# Mutations in a minibinder against a putative bacterial acyl-CoA thioester hydrolase

Target sequence: MTDNIVPSPQATPAPEGGLPQDKELVLRVIPMPADVNANGDIFGGWVMAQVDLAGSVIPARHMGGRFATVAVNQFLFKQPVKVGDLLSFFATLVRVGNTSITVQVEVWAERQRPHYQCVKVTEATLTYVAIDEQGRPRPVPRPPTTAPEGNATA

Starting binder sequence: MSLYERIMELLKKGDNERLAKLLIEGLASRHKGKSKEQIYRIAKAIFKYMKSNPDKLTEDLVANFF

A model of the two together, with the target as the first chain:
Amino acid sequence: MTDNIVPSPQATPAPEGGLPQDKELVLRVIPMPADVNANGDIFGGWVMAQVDLAGSVIPARHMGGRFATVAVNQFLFKQPVKVGDLLSFFATLVRVGNTSITVQVEVWAERQRPHYQCVKVTEATLTYVAIDEQGRPRPVPRPPTTAPEGNATA
Amino acid sequence: MSLYERIMELLKKGDNERLAKLLIEGLASRHKGKSKEQIYRIAKAIFKYMKSNPDKLTEDLVANFF
């Protein structure tokens, strides 16, 4: 009598899977068939567009208005992206300048076939500039000062 | 003239309008199921990268964008 395939309840290895444990997840997406080139691969332009979207999350919190991407640096396509990958985008604040914010984005893919894999597929550094309604650079707002909590009233 | 050579020529000239049109046309011809809005968004991302990194463009890298 052959045993049925047993669900995998066994003690697992250490929990330090491949995904970053110390960085903020800002975007998660599964590429769809519409995102492929004619050869069935996810094309780099689509990945670049997602990276820019993911990189905008931290600037959106700090800039209090309009901003624009002014530089895309150190953009590395480390591994191909495939249909069905679960893509996780992690962002790190690198620098806050007078009118700019620089972030690093890492993109990780989780694949189930032929077996579970977790690989970094892309990384990039992006710089965003706060702009006014005319598109001119403006200062990044200072973080709000914590006002005193309400005083006890009589 | 290859797509890569046309892109590099327009970058050297600083002809942003023709470069943007070339990117949009190249994406649209290869990705006919995408809307104009999707194509424009992707073209903008490619354009920003190319303007930031003109010295890093290779034929293989540019082919990967499309």
């Amino acid at each position: 009598m052959t045993d049925n395939i047993v669900p995998s309840p066994q003690a697992t290895p250490a929990p330090e899977g491949g995904l970053p444990q110390d960085k903020e997840l800002v975007l998660r997406v599964i590429p769809m068939p519409a995102d492929v080139n004619a050869n069935g691969d996810i094309f780099g332009g689509w990945v670049m567009a997602q990276v820019d979207l993911a990189g905008s999350v931290i600037p959106a919190r700090h800039m209090g208005g309009r901003f624009a991407t002014v530089a895309v640096n150190q953009f590395l396509f480390k591994q191909p992206v495939k249909v069905g990958d679960l893509l996780s985008f992690f962002a790190t604040l690198v620098r806050v300048g007078n009118t700019s914010i620089t972030v690093q984005v890492e993109v990780w893919a989780e694949r189930q076939r032929p077996h579970y894999q977790c690989v970094k597929v892309t990384e990039a550094t992006l710089t965003y500039v706060a702009i006014d309604e005319q598109g001119r650079p403006r200062p990044v707002p200072r973080p709000p000062t914590t006002a005193p909590e309400g005083n006890a009233t009589a | 003239m290859s797509l890569y050579e046309r892109i590099m020529e327009l970058l050297k000239k600083g002809d942003n309008e023709r470069l943007a049109k070339l990117l949009i046309e190249g994406l649209a011809s290869r990705h006919k199921g995408k809307s104009k809005e999707q194509i424009y968004r992707i073209a903008k991302a490619i354009f920003k990268y190319m303007k930031s990194n003109p010295d890093k463009l290779t034929e293989d890298l540019v082919a990967n964008f499309f």

All structures and mutational effects here come from computation, and none has been measured in an experiment.

## Mutant 1

The starting binder receives tyrosine in place of Lys34, leucine in place of Ile46, phenylalanine in place of Tyr49 and histidine in place of Asn64. On the target, Lys34 pairs with Asp35, Ile46 touches Gly45, Tyr49 meets Met48, Val72 and Phe75, and Asn64 bonds to Gly44, backbone to backbone.

The combination is predicted to destabilize the complex and is dropped. His64 reaches target Phe77, but the salt bridge becomes a hydrogen bond and Phe49 loses target Val72. These losses may outweigh the gain.

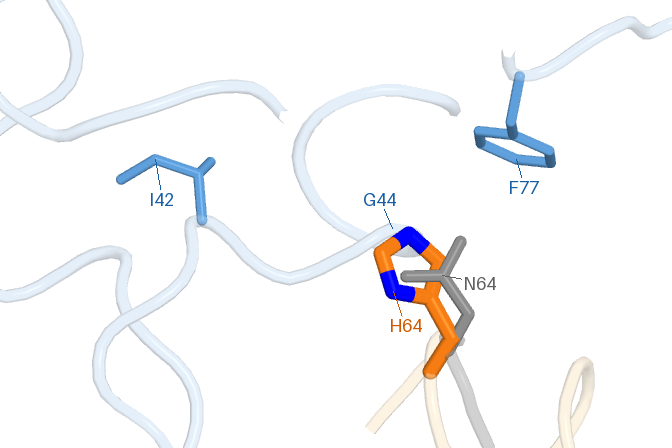
Histidine (orange) in place of Asn64 (gray), with target Ile42, Gly44 and Phe77 (blue). Here and below, any dashes link polar atoms that lie close in one sampled model; a bond that most other predictions lack is treated as absent in the text.

## Mutant 2

Leucine goes in place of Ile46, beside target Gly45, and asparagine in place of Ser52, which hydrogen-bonds to the target's Val72 backbone.

This pair is expected to hurt badly, so the starting design stays. Leu46 adds target Met48, but Asn52 only grazes the target, and binder Lys48 loses its salt bridge to target Asp52. Weaker polar anchoring is a likely cause.

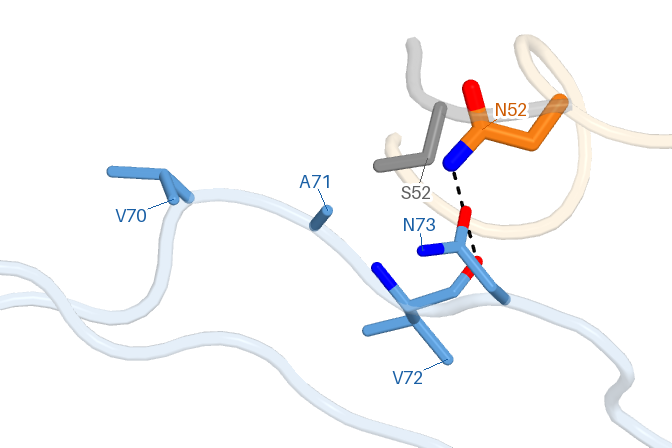
Asparagine in place of Ser52, with target Val70, Ala71, Val72 and Asn73.

## Mutant 3

This mutant has glutamate in place of Leu27 and arginine in place of Lys34. Both original residues touch target Phe43.

Strong destabilization is predicted, and neither mutation is kept. The binder cannot be placed reliably, so contacts offer no explanation, although a carboxylate would probably suit the nonpolar ring poorly.

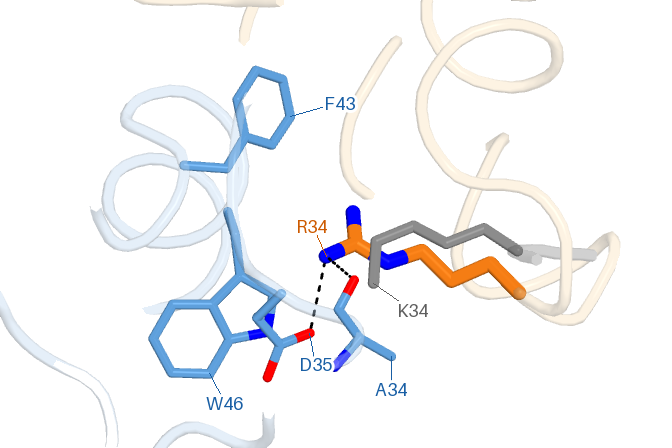
Arginine in place of Lys34, with target Asp35, Phe43 and Trp46.

## Mutant 4

The mutations are arginine in place of Lys44, valine in place of Ala45 and phenylalanine in place of Asn64. Lys44 has no lasting partner, Ala45 rests against target Met48 and Ala49, and Asn64 offers only its backbone bond.

Together they are predicted to stabilize the complex greatly, making this the best design so far. Val45 extends to target Asp52, which Arg44 brushes, and Phe64 covers target Gly44 and Phe77 while keeping the bond. Added nonpolar burial probably outweighs the lost salt bridge of binder Lys48, though no single mutation can be credited.

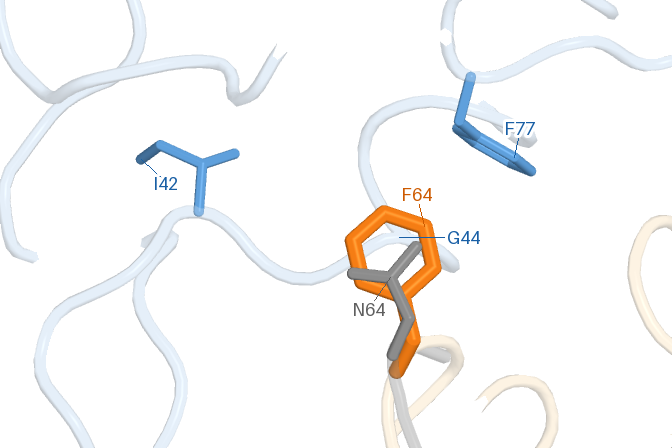
Phenylalanine in place of Asn64, with target Ile42, Gly44 and Phe77.

## Mutant 5

Mutant 4 takes leucine in place of Lys34, methionine in place of Arg44, histidine in place of Val45 and phenylalanine in place of Ser52. The old residues' target partners include Asp35, Asp52 (faintly), Ala49 and Val72, respectively.

The set is expected to hurt severely and is discarded. His45 hydrogen-bonds to target Asp52 but leaves Ala49, while Met44 and Phe52 find no steady partner. Losing the polar links to target Asp35 and Val72 plausibly costs more than the new bond returns.

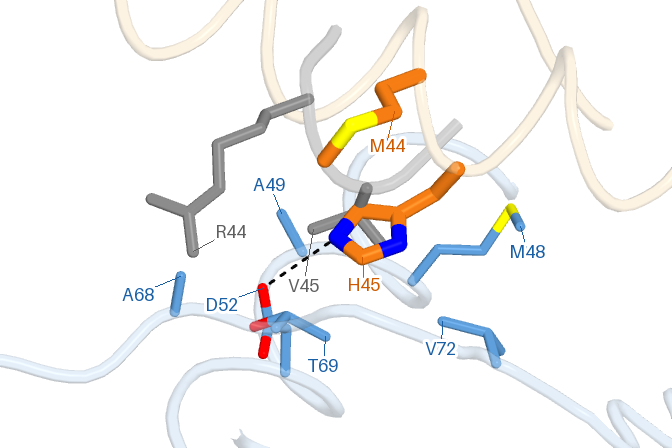
Histidine in place of Val45 and methionine in place of Arg44, with target Met48, Ala49 and Asp52.

## Mutant 6

Here methionine stands in place of His31, alanine in place of Tyr49, tryptophan in place of Ser52 and tyrosine in place of Phe64. Their predecessors' target contacts include Phe43, Met48, the Val72 backbone and Phe77, in that order.

The predicted complex is much less stable, and mutant 4 stands. The binder shifts: Met31 gains target Trp46 and Tyr64 gains target Val47, but Ala49 loses target Met48 and Trp52 disengages. Removing a packed ring while enlarging a small polar residue may unseat the binder's third helix.

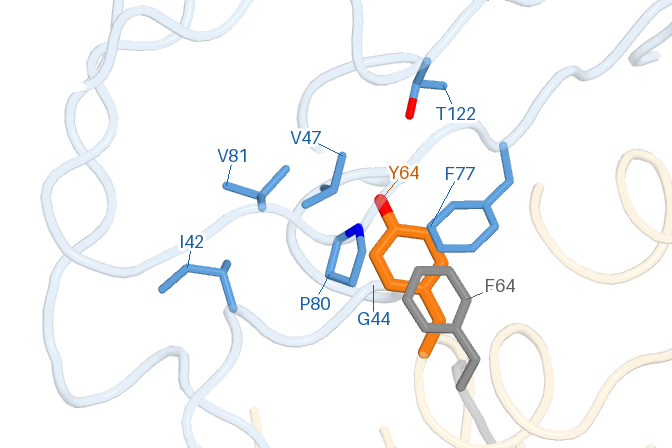
Tyrosine in place of Phe64, with target Gly44, Val47 and Phe77.

## Mutant 7

The binder carries tryptophan in place of His31 and arginine in place of Lys34, both at target Phe43. It also has leucine in place of both Val45 and Tyr49, which share target Met48.

These mutations are expected to hurt and are not retained. Trp31 spreads onto target Gly45 and Trp46, and Arg34 keeps the salt bridge. However, Leu45 leaves target Ala49, binder Ile42 leaves target Phe43, and binder Ser52 loses its hydrogen bond, suggesting a poorer fit of the helix.

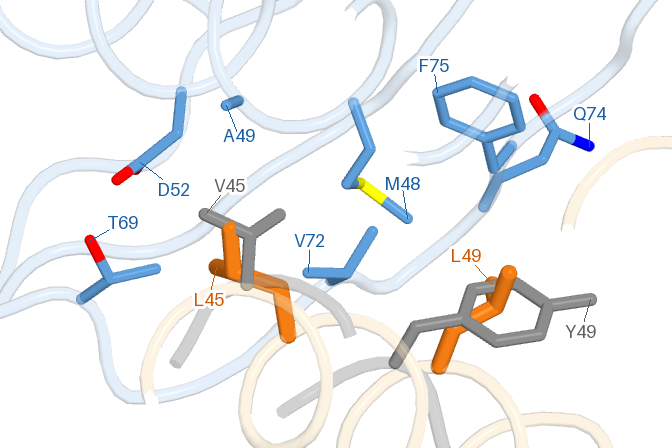
Leucine in place of Val45 and Tyr49, with target Met48, Asp52, Val72 and Phe75.

## Mutant 8

Alanine in place of Leu23 and glutamate in place of Ser29 alter positions without steady target contact. Leucine also goes in place of Ile46 and Phe65, both touching target Gly45 and Met48.

Predicted stability is essentially unchanged, and mutant 4 remains the best design so far. Leu46 loses target Met48, while Leu65 retains target Met48, Phe77 and the backbone bond to Gly45. An aromatic ring therefore seems dispensable at binder position 65.

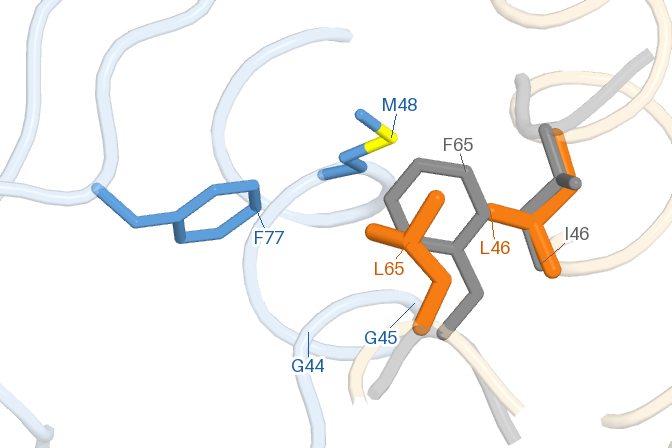
Leucine in place of Phe65 and Ile46, with target Gly44, Gly45, Met48 and Phe77.

## Mutant 9

Phenylalanine is put in place of His31, next to target Phe43, and glutamine in place of Phe64, which covers target Gly44 and Phe77.

The pair is predicted to destabilize the complex sharply and is rejected. Phe31 adds target Asp35 and Trp46, but binder Lys34 and Ile42 lose target Phe43, and Gln64 no longer packs against target Gly44. Displaced neighbors and reduced nonpolar cover could both contribute.

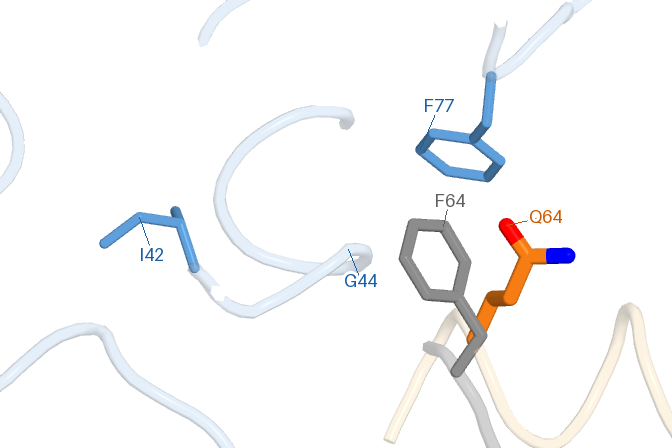
Glutamine in place of Phe64, with target Ile42, Gly44 and Phe77.

## Mutant 10

This mutant combines methionine in place of Leu27, isoleucine in place of Lys34 and leucine in place of Arg44. Leu27 and Arg44 only skim the target, whereas Lys34 pairs with target Asp35.

It is expected to hurt considerably and is set aside. Met27 and Ile34 both lie against target Phe43, and Leu44 makes no lasting contact. The extra packing apparently cannot compensate for the missing salt bridge.

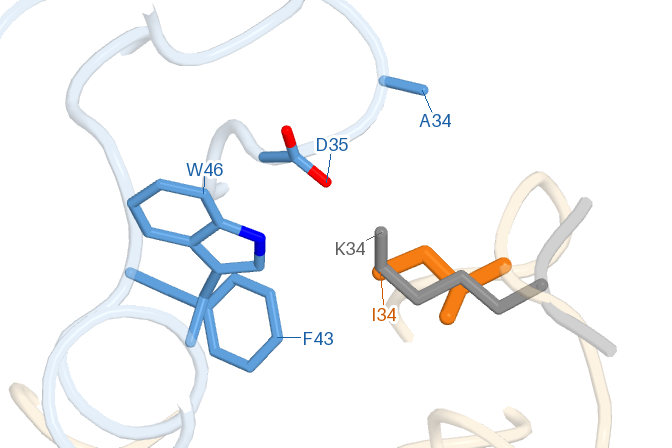
Isoleucine in place of Lys34, with target Asp35, Phe43 and Trp46.

## Mutant 11

Arginine appears in place of both His31 and Ser52, with alanine in place of Ile46. On the target, His31 touches Phe43, Ser52 bonds to Val72, and Ile46 meets Gly45 and Met48.

Destabilization is predicted, leaving mutant 4 ahead. Arg31 bonds to the target's Val36 backbone and Arg52 to target Asn73, but the Val72 bond disappears and Ala46 scarcely reaches target Met48. The new bonds may be poor substitutes, since long, flexible side chains are costly to immobilize.

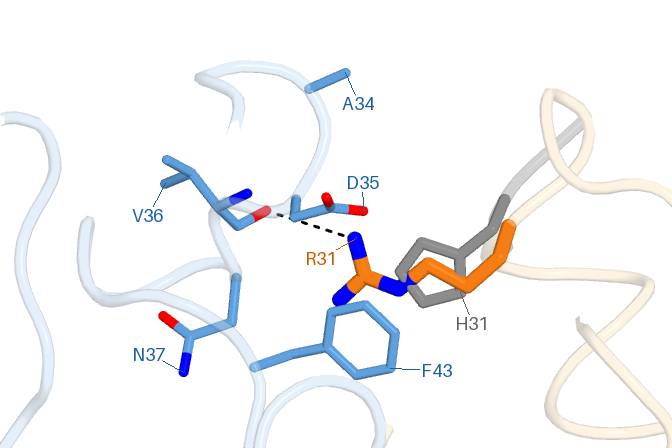
Arginine in place of His31, with target Asp35, Val36 and Phe43.

## Mutant 12

Tryptophan is introduced in place of His31, Tyr49 and Phe65, and phenylalanine in place of Ile46. His31 adjoins target Phe43, and the other three all contact target Met48.

The mutations are expected to hurt greatly and are abandoned. No dependable binding geometry emerges, so crowding by the larger rings is only a conjecture.

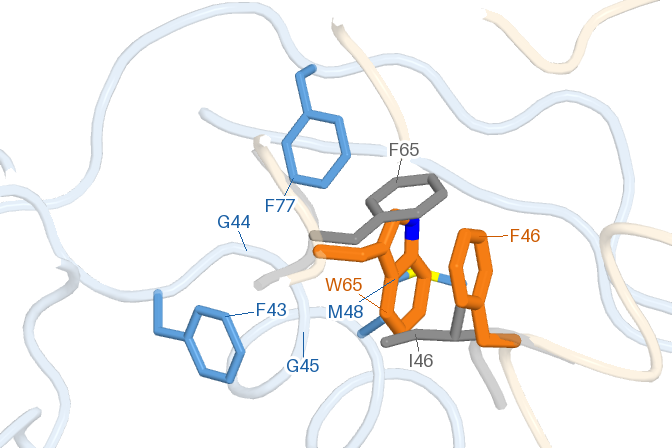
Tryptophan in place of Phe65 and phenylalanine in place of Ile46, with target Gly45, Met48 and Phe77.

## Mutant 13

Isoleucine goes in place of Val45, which touches target Met48, Ala49 and Asp52, and leucine in place of Phe65, which lies against target Met48 and Phe77.

This pair is predicted to stabilize the complex and gives the best design so far. Ile45 keeps valine's partners and adds target Val72, while Leu65 adds target Gly44. Because Leu65 also occurs in the neutral mutant 8, better filling by Ile45 is the likelier cause, though it is not tested alone.

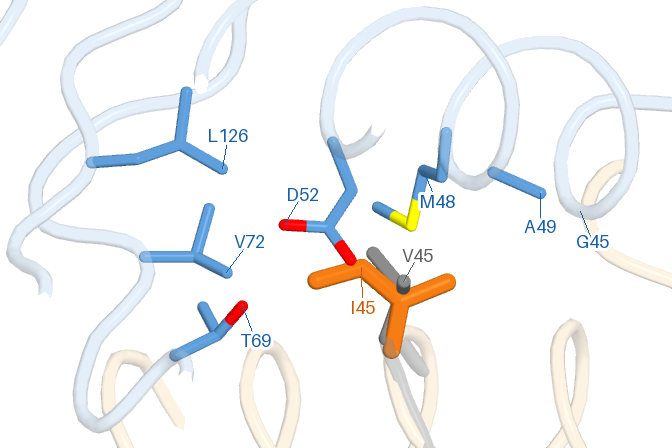
Isoleucine in place of Val45, with target Met48, Ala49, Asp52 and Val72.

## Mutant 14

Mutant 13 receives tyrosine in place of Lys34, leucine in place of Ile46, isoleucine in place of Lys48 and glutamine in place of Ser52. The outgoing residues contact target Asp35 and Phe43, Gly45, Val70, and Val72, respectively.

The set is expected to help, and all four mutations are carried forward. Tyr34 hydrogen-bonds to target Asp35, and Leu46 stays on target Gly45. Along the target strand, Ile48 covers Thr69, Ala71 and Val72, Gln52 bonds to the Val70 and Val72 backbone, and binder Arg44 bonds to that of Thr69. This fuller grip on the strand may explain the gain, since Tyr34 and Leu46 also occur in the unfavorable mutant 1.

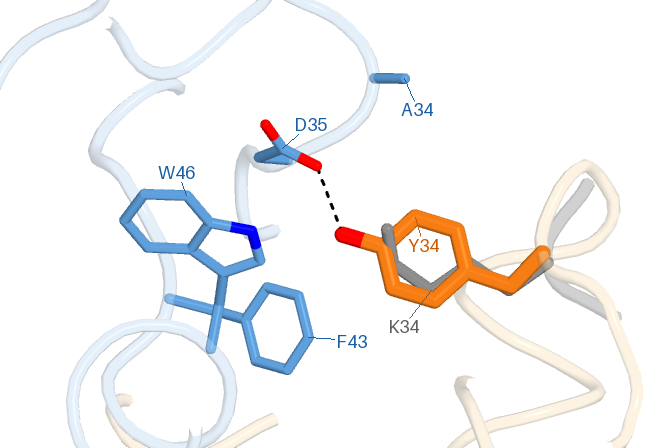
Tyrosine in place of Lys34, with target Asp35, Phe43 and Trp46.

## Mutant 15

The binder has valine in place of Ile42, which touches target Phe43 and Gly45, and phenylalanine in place of Tyr49, which meets target Met48, Val72 and Phe75.

The pair is expected neither to help nor to hurt, so mutant 14 is retained. Both smaller residues preserve those contacts, which probably explains the tolerance, although binder Arg44 loses its hydrogen bond.

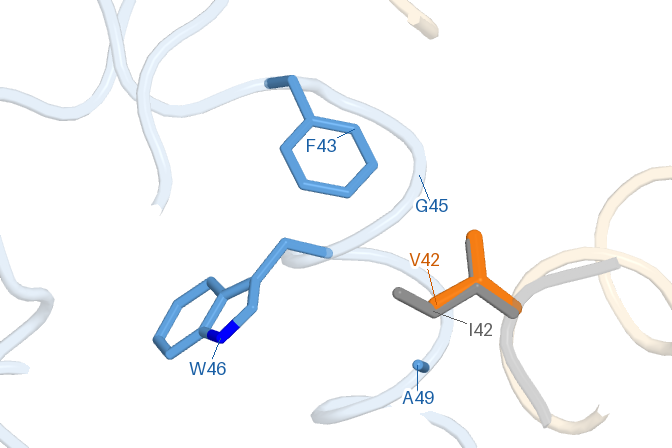
Valine in place of binder Ile42, with target Phe43, Gly45, Trp46 and Ala49.

## Mutant 16

The mutations are leucine in place of His31, glutamine in place of Arg44 and phenylalanine in place of Tyr49. On the target, His31 touches Phe43, Arg44 bonds to Thr69, and Tyr49 spans Met48, Val72 and Phe75.

A large destabilization is predicted, and the mutant is dropped. Phe49 holds its contacts, but Leu31 and Gln44 disengage, and binder Tyr34 and Ile42 leave target Phe43. Since mutant 15 tolerates both Phe49 and the loss of the Thr69 bond, disruption around target Phe43 is the more plausible cause.

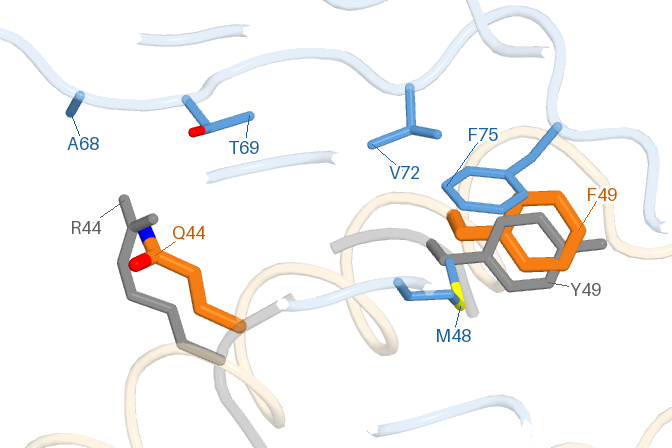
Phenylalanine in place of Tyr49 and glutamine in place of Arg44, with target Met48, Thr69, Val72 and Phe75.

## Final design and target preferences

Mutant 14 is the best overall, with a complex predicted to be far more stable than the starting one. It combines the mutations kept from mutants 4, 13 and 14: Tyr34, Arg44, Ile45, Leu46, Ile48, Gln52, Phe64 and Leu65.

Final binder sequence: MSLYERIMELLKKGDNERLAKLLIEGLASRHKGYSKEQIYRIARILFIYMKQNPDKLTEDLVAFLF

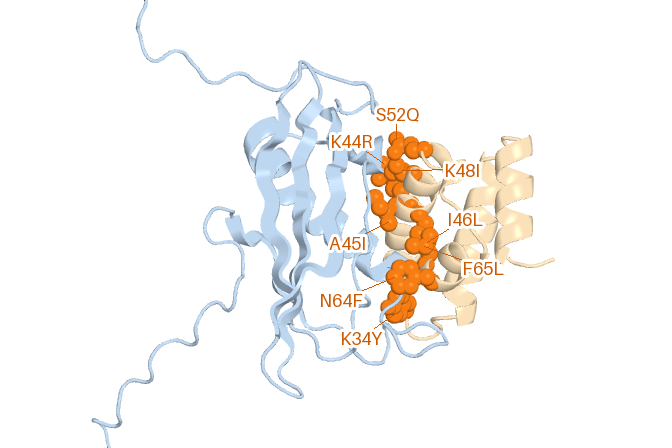
The final complex, with the target pale blue, the binder pale orange and side chains that differ from the start as orange spheres.

Because mutations always come in groups, the preferences of individual positions are inferred. The predictions favor a nonpolar center over target Met48, Val72, Phe75 and Phe77. In the binder, this means a β-branched residue at 45, tyrosine or phenylalanine at 49, phenylalanine at 64, and leucine or phenylalanine at 65, with the last two positions bonding through their backbone to target Gly44 and Gly45. Medium-sized aliphatic residues suit binder positions 42, 46 and 48.

Around that center, the predictions favor serine or glutamine at binder position 52 to bond to the target strand's backbone, lysine or tyrosine at 34 to engage both target Asp35 and Phe43, and histidine at 31. They disfavor purely aliphatic residues at 34, bulky rings at 52, several enlarged rings at once, and new contacts gained at the expense of the hold on target Phe43 or the Val72 backbone.